Q: The target is a histidine-containing phosphotransfer protein from Pentapetalae.

Target sequence: MLGFGADLLWADMNRLLAFLFHQGVLDEQFLQLQQLQDEASPNFVSEVVNIYFHESEKLLTNLRGLLMEREYKKMGIHLNQFMGSSSSIGAKRVTNVCVAFRAATDQSNRAGCLRALEMLEHEYCYLKNKLHELFQIEQQRALVAGVRYPV

Starting minibinder: SDEEGLELGKKVLKEVYEELKKTGNDEISIPTLEELEDFFADIVQNHPQEYIRNYSALTLMVVQNKKEAVEEYLEALAN

Predicted complex (target, then binder):
Amino acid sequence: MLGFGADLLWADMNRLLAFLFHQGVLDEQFLQLQQLQDEASPNFVSEVVNIYFHESEKLLTNLRGLLMEREYKKMGIHLNQFMGSSSSIGAKRVTNVCVAFRAATDQSNRAGCLRALEMLEHEYCYLKNKLHELFQIEQQRALVAGVRYPV
Amino acid sequence: SDEEGLELGKKVLKEVYEELKKTGNDEISIPTLEELEDFFADIVQNHPQEYIRNYSALTLMVVQNKKEAVEEYLEALAN
């Protein structure tokens, strides 16, 4: 009897991933990030993505403050960083909002920036929750691996 | 090509991550932490190729998140 619980968790992981690709939350850059994980770096994806979350939350806090101060040039600098990092991990919807937000900052469009910031925060939180869910399933799969089944 | 640049960028990101994790030594010319941050920040803002900007942006996040370790590593290499 093979690891049946691990197989079910693997299927859940793949179902969630396929759903996130279909929604456009993730793109193929996430698969490219996964290809860098190996036995020498068994937690590479989760560790890089957690660094991304930590630093992205600083960027979001800074963007809100800069919008209040109408510092559009400084907002553009932070958005270039956020867009590049999001694209590198395959966060497609977050990247697209960053592009729209940068366009609004280039026009000093305060109402457009406020709408874009709200959308960015929403898309970021959705991404974070879904990737935490994916990592939790992987952790549970690792825990059930090697469980001896009754014959 | 763009695909080759992408793969190289990911390799570089992984190598930087693993090097920071191991605290290994490099005997080449060594920037300060500020110089390293400025280098990647300039690429993020100004480089004409999107893939280079993207990987530099994520690399800069790793460096900024691990500033103390990176700074200690750079100082050890400089001495």

A: Every structure and binding outcome here is computed, and none is measured.

Q: Would Y17W with Q45N make the binder better?

A: Probably not; it looks worse. Binder Y17 lies against target F44 and E47 and hydrogen-bonds to E47, whereas the bulkier tryptophan finds no stable partner. Binder Q45 hydrogen-bonds to target N80 and the I77 backbone, but the shorter asparagine only grazes N80. The starting binder remains the working design.

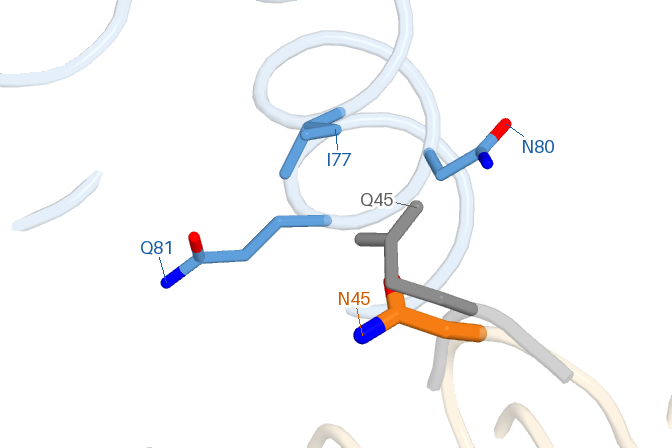
Q45N near target I77, N80 and Q81, with the old side chain gray, the new one orange and target residues blue. Here and below, any dashes link polar atoms that lie close in one sampled model; the text follows the consensus of the predictions, so the two can differ.

Q: What is the verdict on L60E with M61N: tighter, looser or the same?

A: Much looser, by prediction, with no reliable placement on the target. Binder L60 only brushes target Q81, but M61 nestles against target Y52, E55 and S85. A short, polar asparagine probably cannot fill that space.

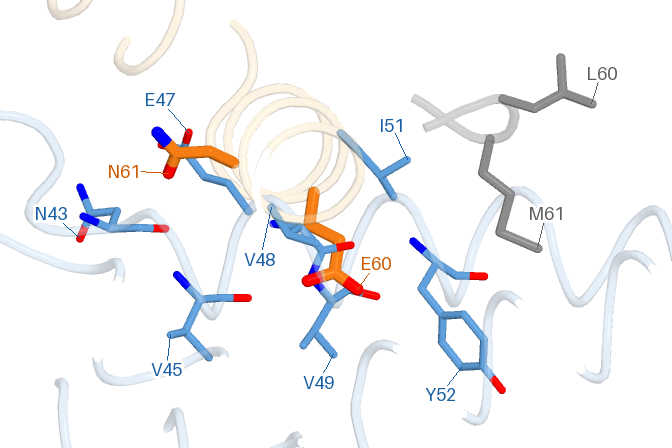
M61N and L60E, with target V48, I51 and Y52.

Q: If the working design acquires E7L and A57E, which way would binding move?

A: Sharply downward, most likely, and the binder's position becomes uncertain. Binder E7 has no lasting contact, while A57 sits against target Q81, G84 and S85. Glycine lets a helix approach closely, plausibly leaving room for a methyl group but not a glutamate.

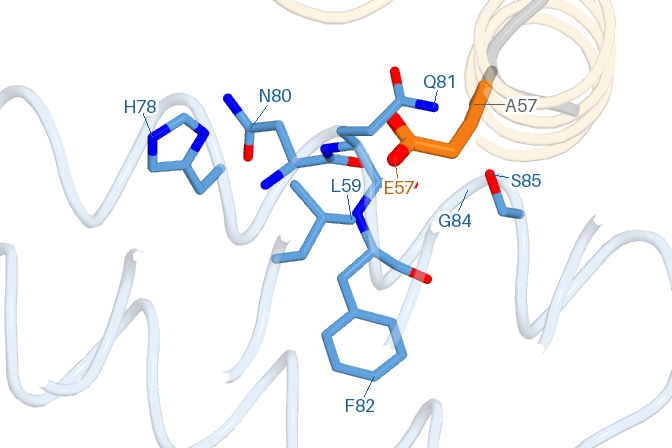
A57E beside target Q81, G84 and S85.

Q: Does K10M with Q45N help, hurt or do neither?

A: It is predicted to be neutral, so neither replacement is kept. Methionine gives up binder K10's hydrogen bond to target Q32 and its packing on L36. Binder N45 loses target I77 but still hydrogen-bonds to N80. Those lost contacts seem dispensable here.

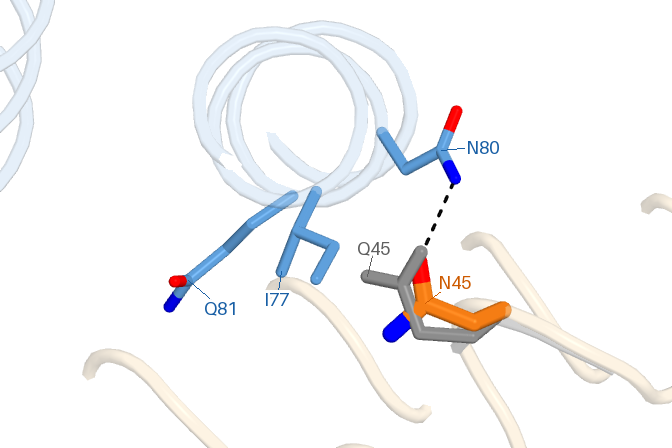
Q45N alongside target I77, N80 and Q81.

Q: What consequence do Q45L and L60M have for binding?

A: Predicted binding becomes much weaker, with no dependable pose. Leucine cannot make binder Q45's hydrogen bonds to target I77 and N80. That may matter more than the conservative replacement at 60, which scarcely reaches target Q81, but the two are not separated.

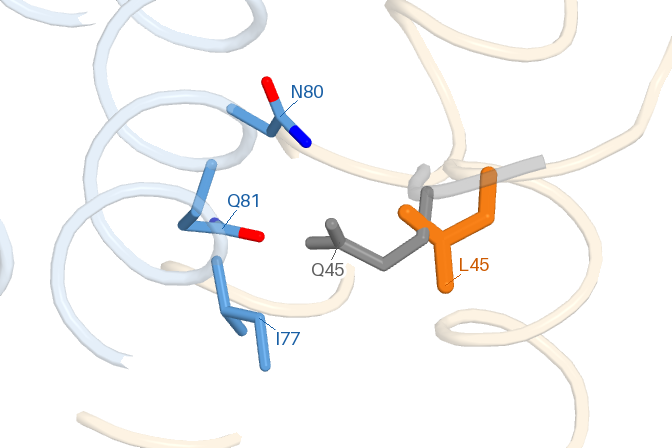
Q45L with target I77, N80 and Q81.

Q: Would the L6A, Y17F mutant bind better or worse than the working design?

A: Better, by prediction, and it becomes the working design. Binder L6 only skims target Q29, and alanine makes no steady contact. F17 lacks the hydroxyl for bonding to target E47, and here its ring also leaves F44. These contacts do not explain the gain.

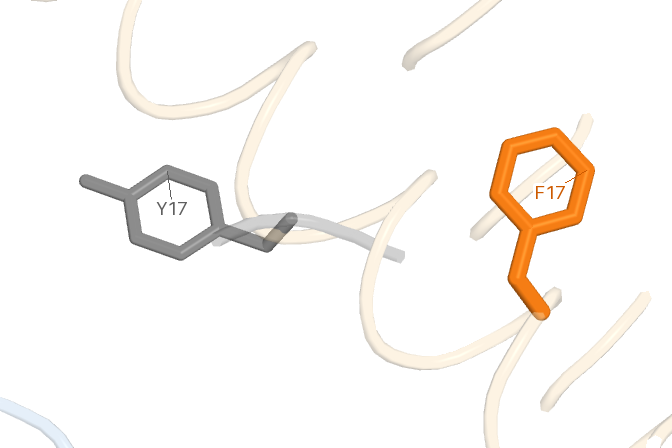
Y17F, with no target residue near enough to draw.

Q: Would A6L with E19F improve the binder?

A: Probably not; it looks far worse. Neither position holds a target contact before or after, so the cause is unclear. The added hydrophobic bulk might alter how the binder's first helix settles.

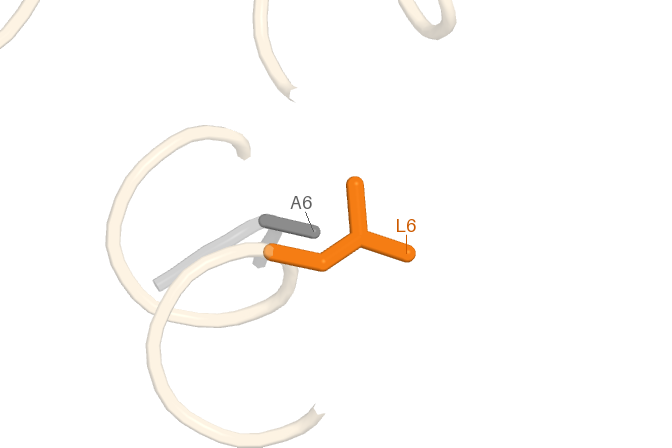
A6L, with no target residue within drawing range.

Q: Is A6L with Q45N tighter, looser or the same?

A: Much looser in the prediction. Binder L6 still has no partner, and N45 now misses both target I77 and N80. Binder M61 gains target I51, but binder E4, L8 and V44 lose target N43, V48 and N80 respectively. Both mutants restoring L6 fare badly, which casts suspicion on it without isolating it.

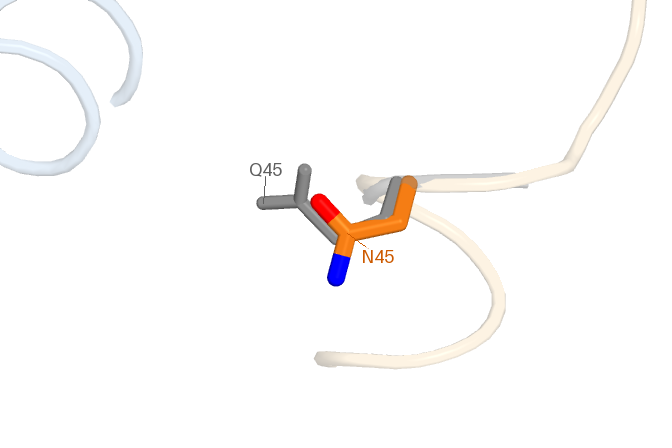
Q45N, with no target residue close enough to show.

Q: Where would binding go with L60H and M61K?

A: Steeply down, most likely, with no trustworthy pose. Histidine replaces a leucine at the fringe of target Q81. Lysine has methionine's reach, but its charge may be costly where M61 packs on target Y52 and S85, even with target E55 nearby.

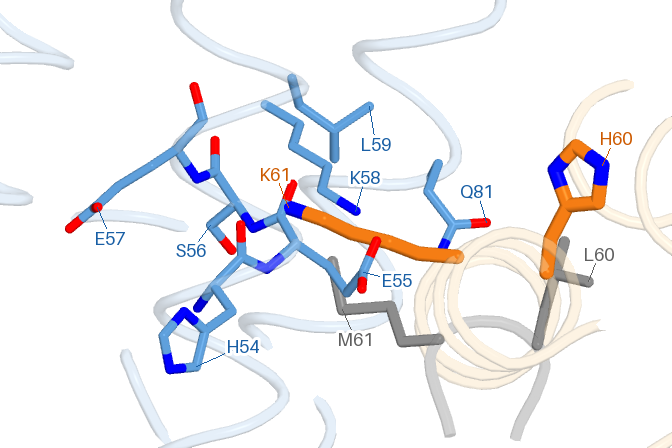
M61K and L60H near target E55, K58 and Q81.

Q: How does L8P with V62R rate?

A: It is predicted to hurt badly, leaving the docking unresolved. In the working design, binder L8 rests on target F44 and V48, and V62 on target I51. Proline tends to break helices, and arginine brings a large charged group to a hydrophobic contact, so either could be responsible.

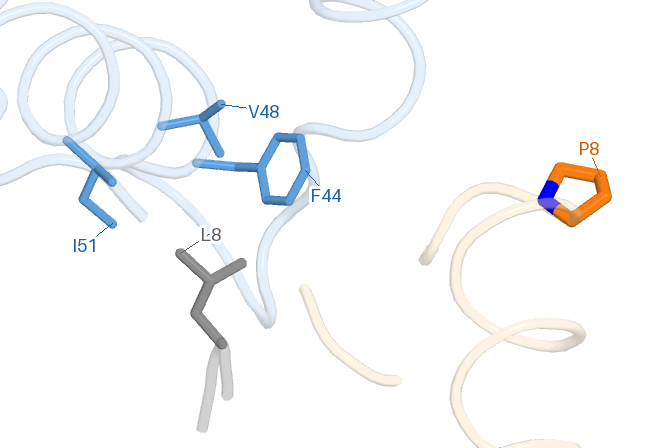
L8P beside target F44, V48 and I51.

Q: What do Q45F and N65F do to binding?

A: It is expected to weaken greatly, and no convincing complex emerges. Binder N65 packs on target I51 and E55 and hydrogen-bonds to E55, while Q45 bonds to target I77 and N80. Phenylalanine adds bulk at both sites and can make none of those bonds.

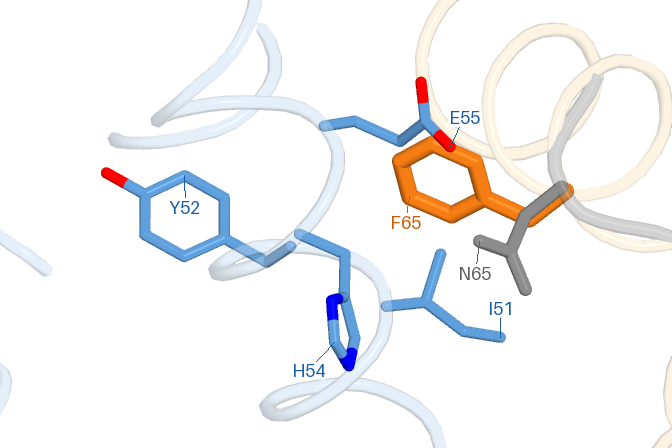
N65F near target I51, H54 and E55.

Q: Would the V44Q, M61Y mutant bind better or worse?

A: Far worse, by prediction, without a settled pose. Binder V44 offers a compact surface to target N80, and glutamine is longer and polar. Tyrosine's rigid ring may not fit among target Y52, E55 and S85 as flexible methionine does.

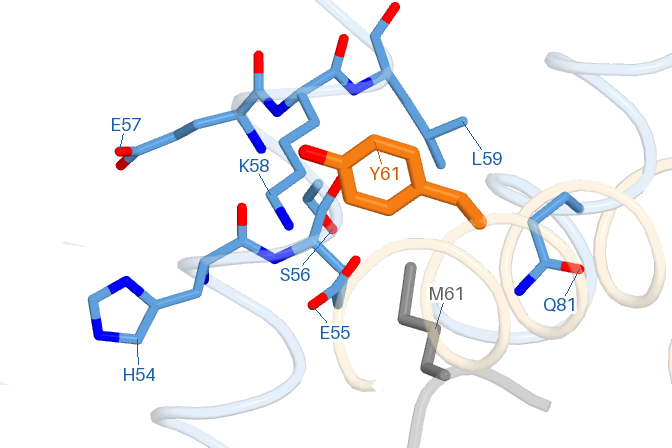
M61Y with target E55, K58 and Q81.

Q: Would Q45F with L58D make a better binder?

A: Probably not; it looks much worse and cannot be placed reliably. Binder L58 packs against target V48, S88 and I89, where aspartate would bury a charge in largely nonpolar surroundings. Phenylalanine again removes the hydrogen-bonding group at binder position 45.

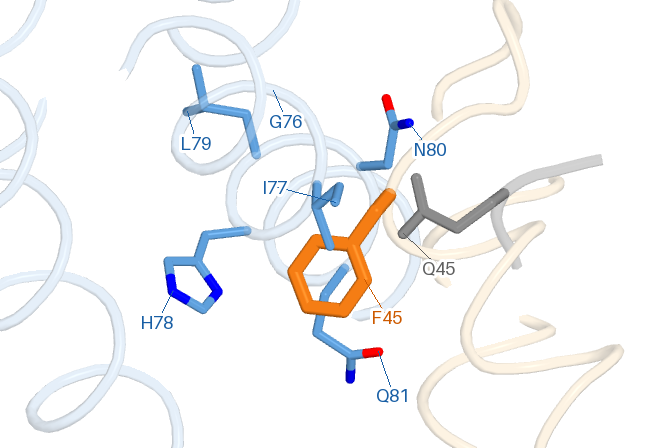
Q45F near target I77, N80 and Q81.

Q: What is the verdict on Y55F with L58A?

A: Much looser, as modelled, with the binding mode in doubt. Binder Y55, in slight contact with target S88, loses its hydroxyl. Alanine at 58 adds no charge but probably leaves a hollow beside target V48 and I89, suggesting that size matters there too.

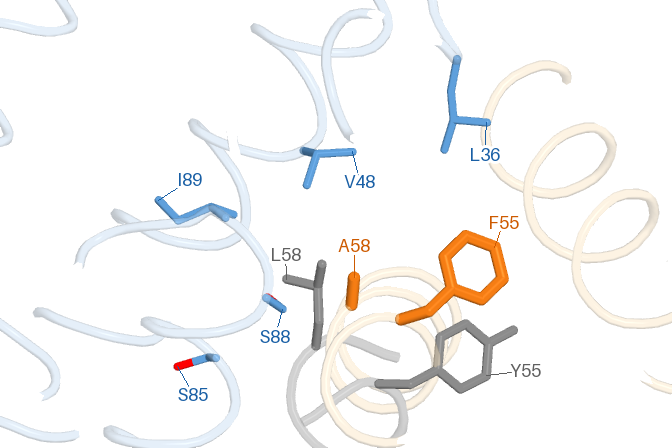
L58A and Y55F with target V48, S88 and I89.

Q: If the working design acquires Q45N and A69Q, which way does binding move?

A: Strongly upward, most likely, and this mutant becomes the working design. Binder N45 keeps the hydrogen bond to target N80 and releases I77, while position 69 has no steady contact in either form.

The pose shifts. Binder K10 regains target Q32 and L36, and L13 takes over from L8 against target F44. Binder E4 loses its bond to target N43 but also escapes the like charge of target E47. The new seating may explain the gain, though neither replacement alone can be credited.

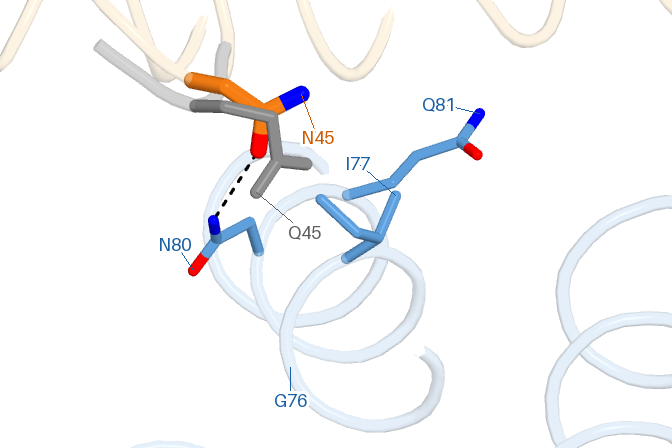
Q45N among target G76, I77, N80 and Q81.

Q: Does L13N with L60E help, hurt or change nothing?

A: It is predicted to hurt greatly, and the pose becomes unreliable. Binder L13 now packs on target F44, and L60 on target Q81. Both replacements trade a hydrophobic surface for a polar one, probably undermining that packing.

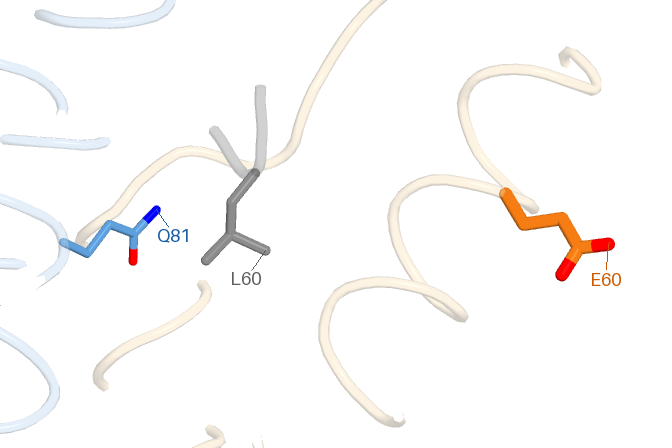
L60E next to target Q81.

Q: What consequence do F17Y and A57G have?

A: Predicted binding becomes far weaker, with no clear docking position. Binder F17 now lies against target F44, E47 and V48, where a hydroxyl may fit poorly, although the starting pose accommodates one. Glycine at 57 removes the methyl facing target Q81, G84 and S85 and may loosen the helix.

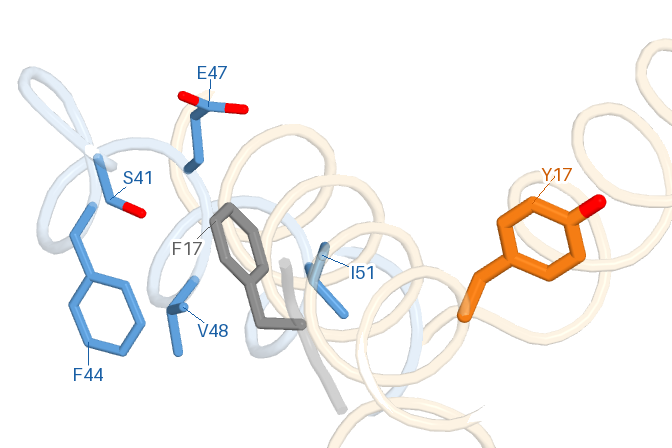
F17Y near target F44, E47 and V48.

Q: Which design comes out best overall?

A: The one carrying L6A, Y17F, Q45N and A69Q, predicted to bind far better than the start, with a confidently modelled interface.

Its sequence: SDEEGAELGKKVLKEVFEELKKTGNDEISIPTLEELEDFFADIVNNHPQEYIRNYSALTLMVVQNKKEQVEEYLEALAN

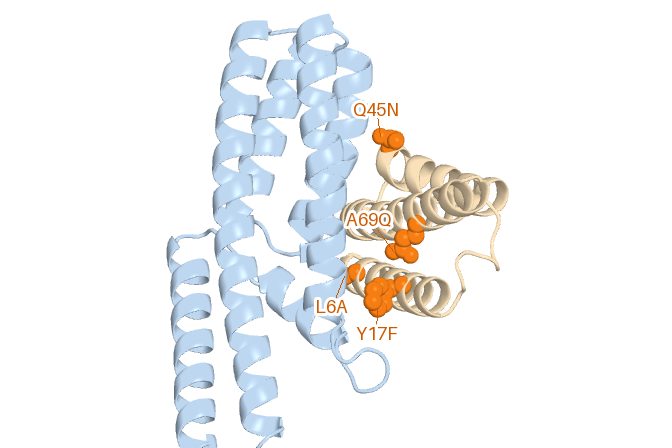
The final complex, target pale blue and binder pale orange, with side chains that differ from the start as orange spheres.

Q: What does this target want from a binder?

A: The predictions favor a hydrophobic core on the binder's third helix: small A57 against target G84 and S85, leucine at 58 against target V48 and I89, flexible M61 against target Y52, and L60 beside target Q81. On the first helix, they favor L13 and F17 covering target F44.

Polar contacts surround this core. Binder K14 and K21 form salt bridges with target D38 and E47, and binder E68 with target K58. Binder N54, Y55 and Q64 hydrogen-bond to target S87, Q29 and Q81 respectively. Position 45 appears to suit an amide facing target N80, with asparagine's value depending on the accompanying replacements.

Because every replacement comes paired, the cautions are inferences. The predictions disfavor charge or a changed size at binder 57 and 58, polar or aromatic residues at 61, polar residues at 13 and 60, hydrophobic residues at 45, proline in the first helix, and restoring leucine at 6.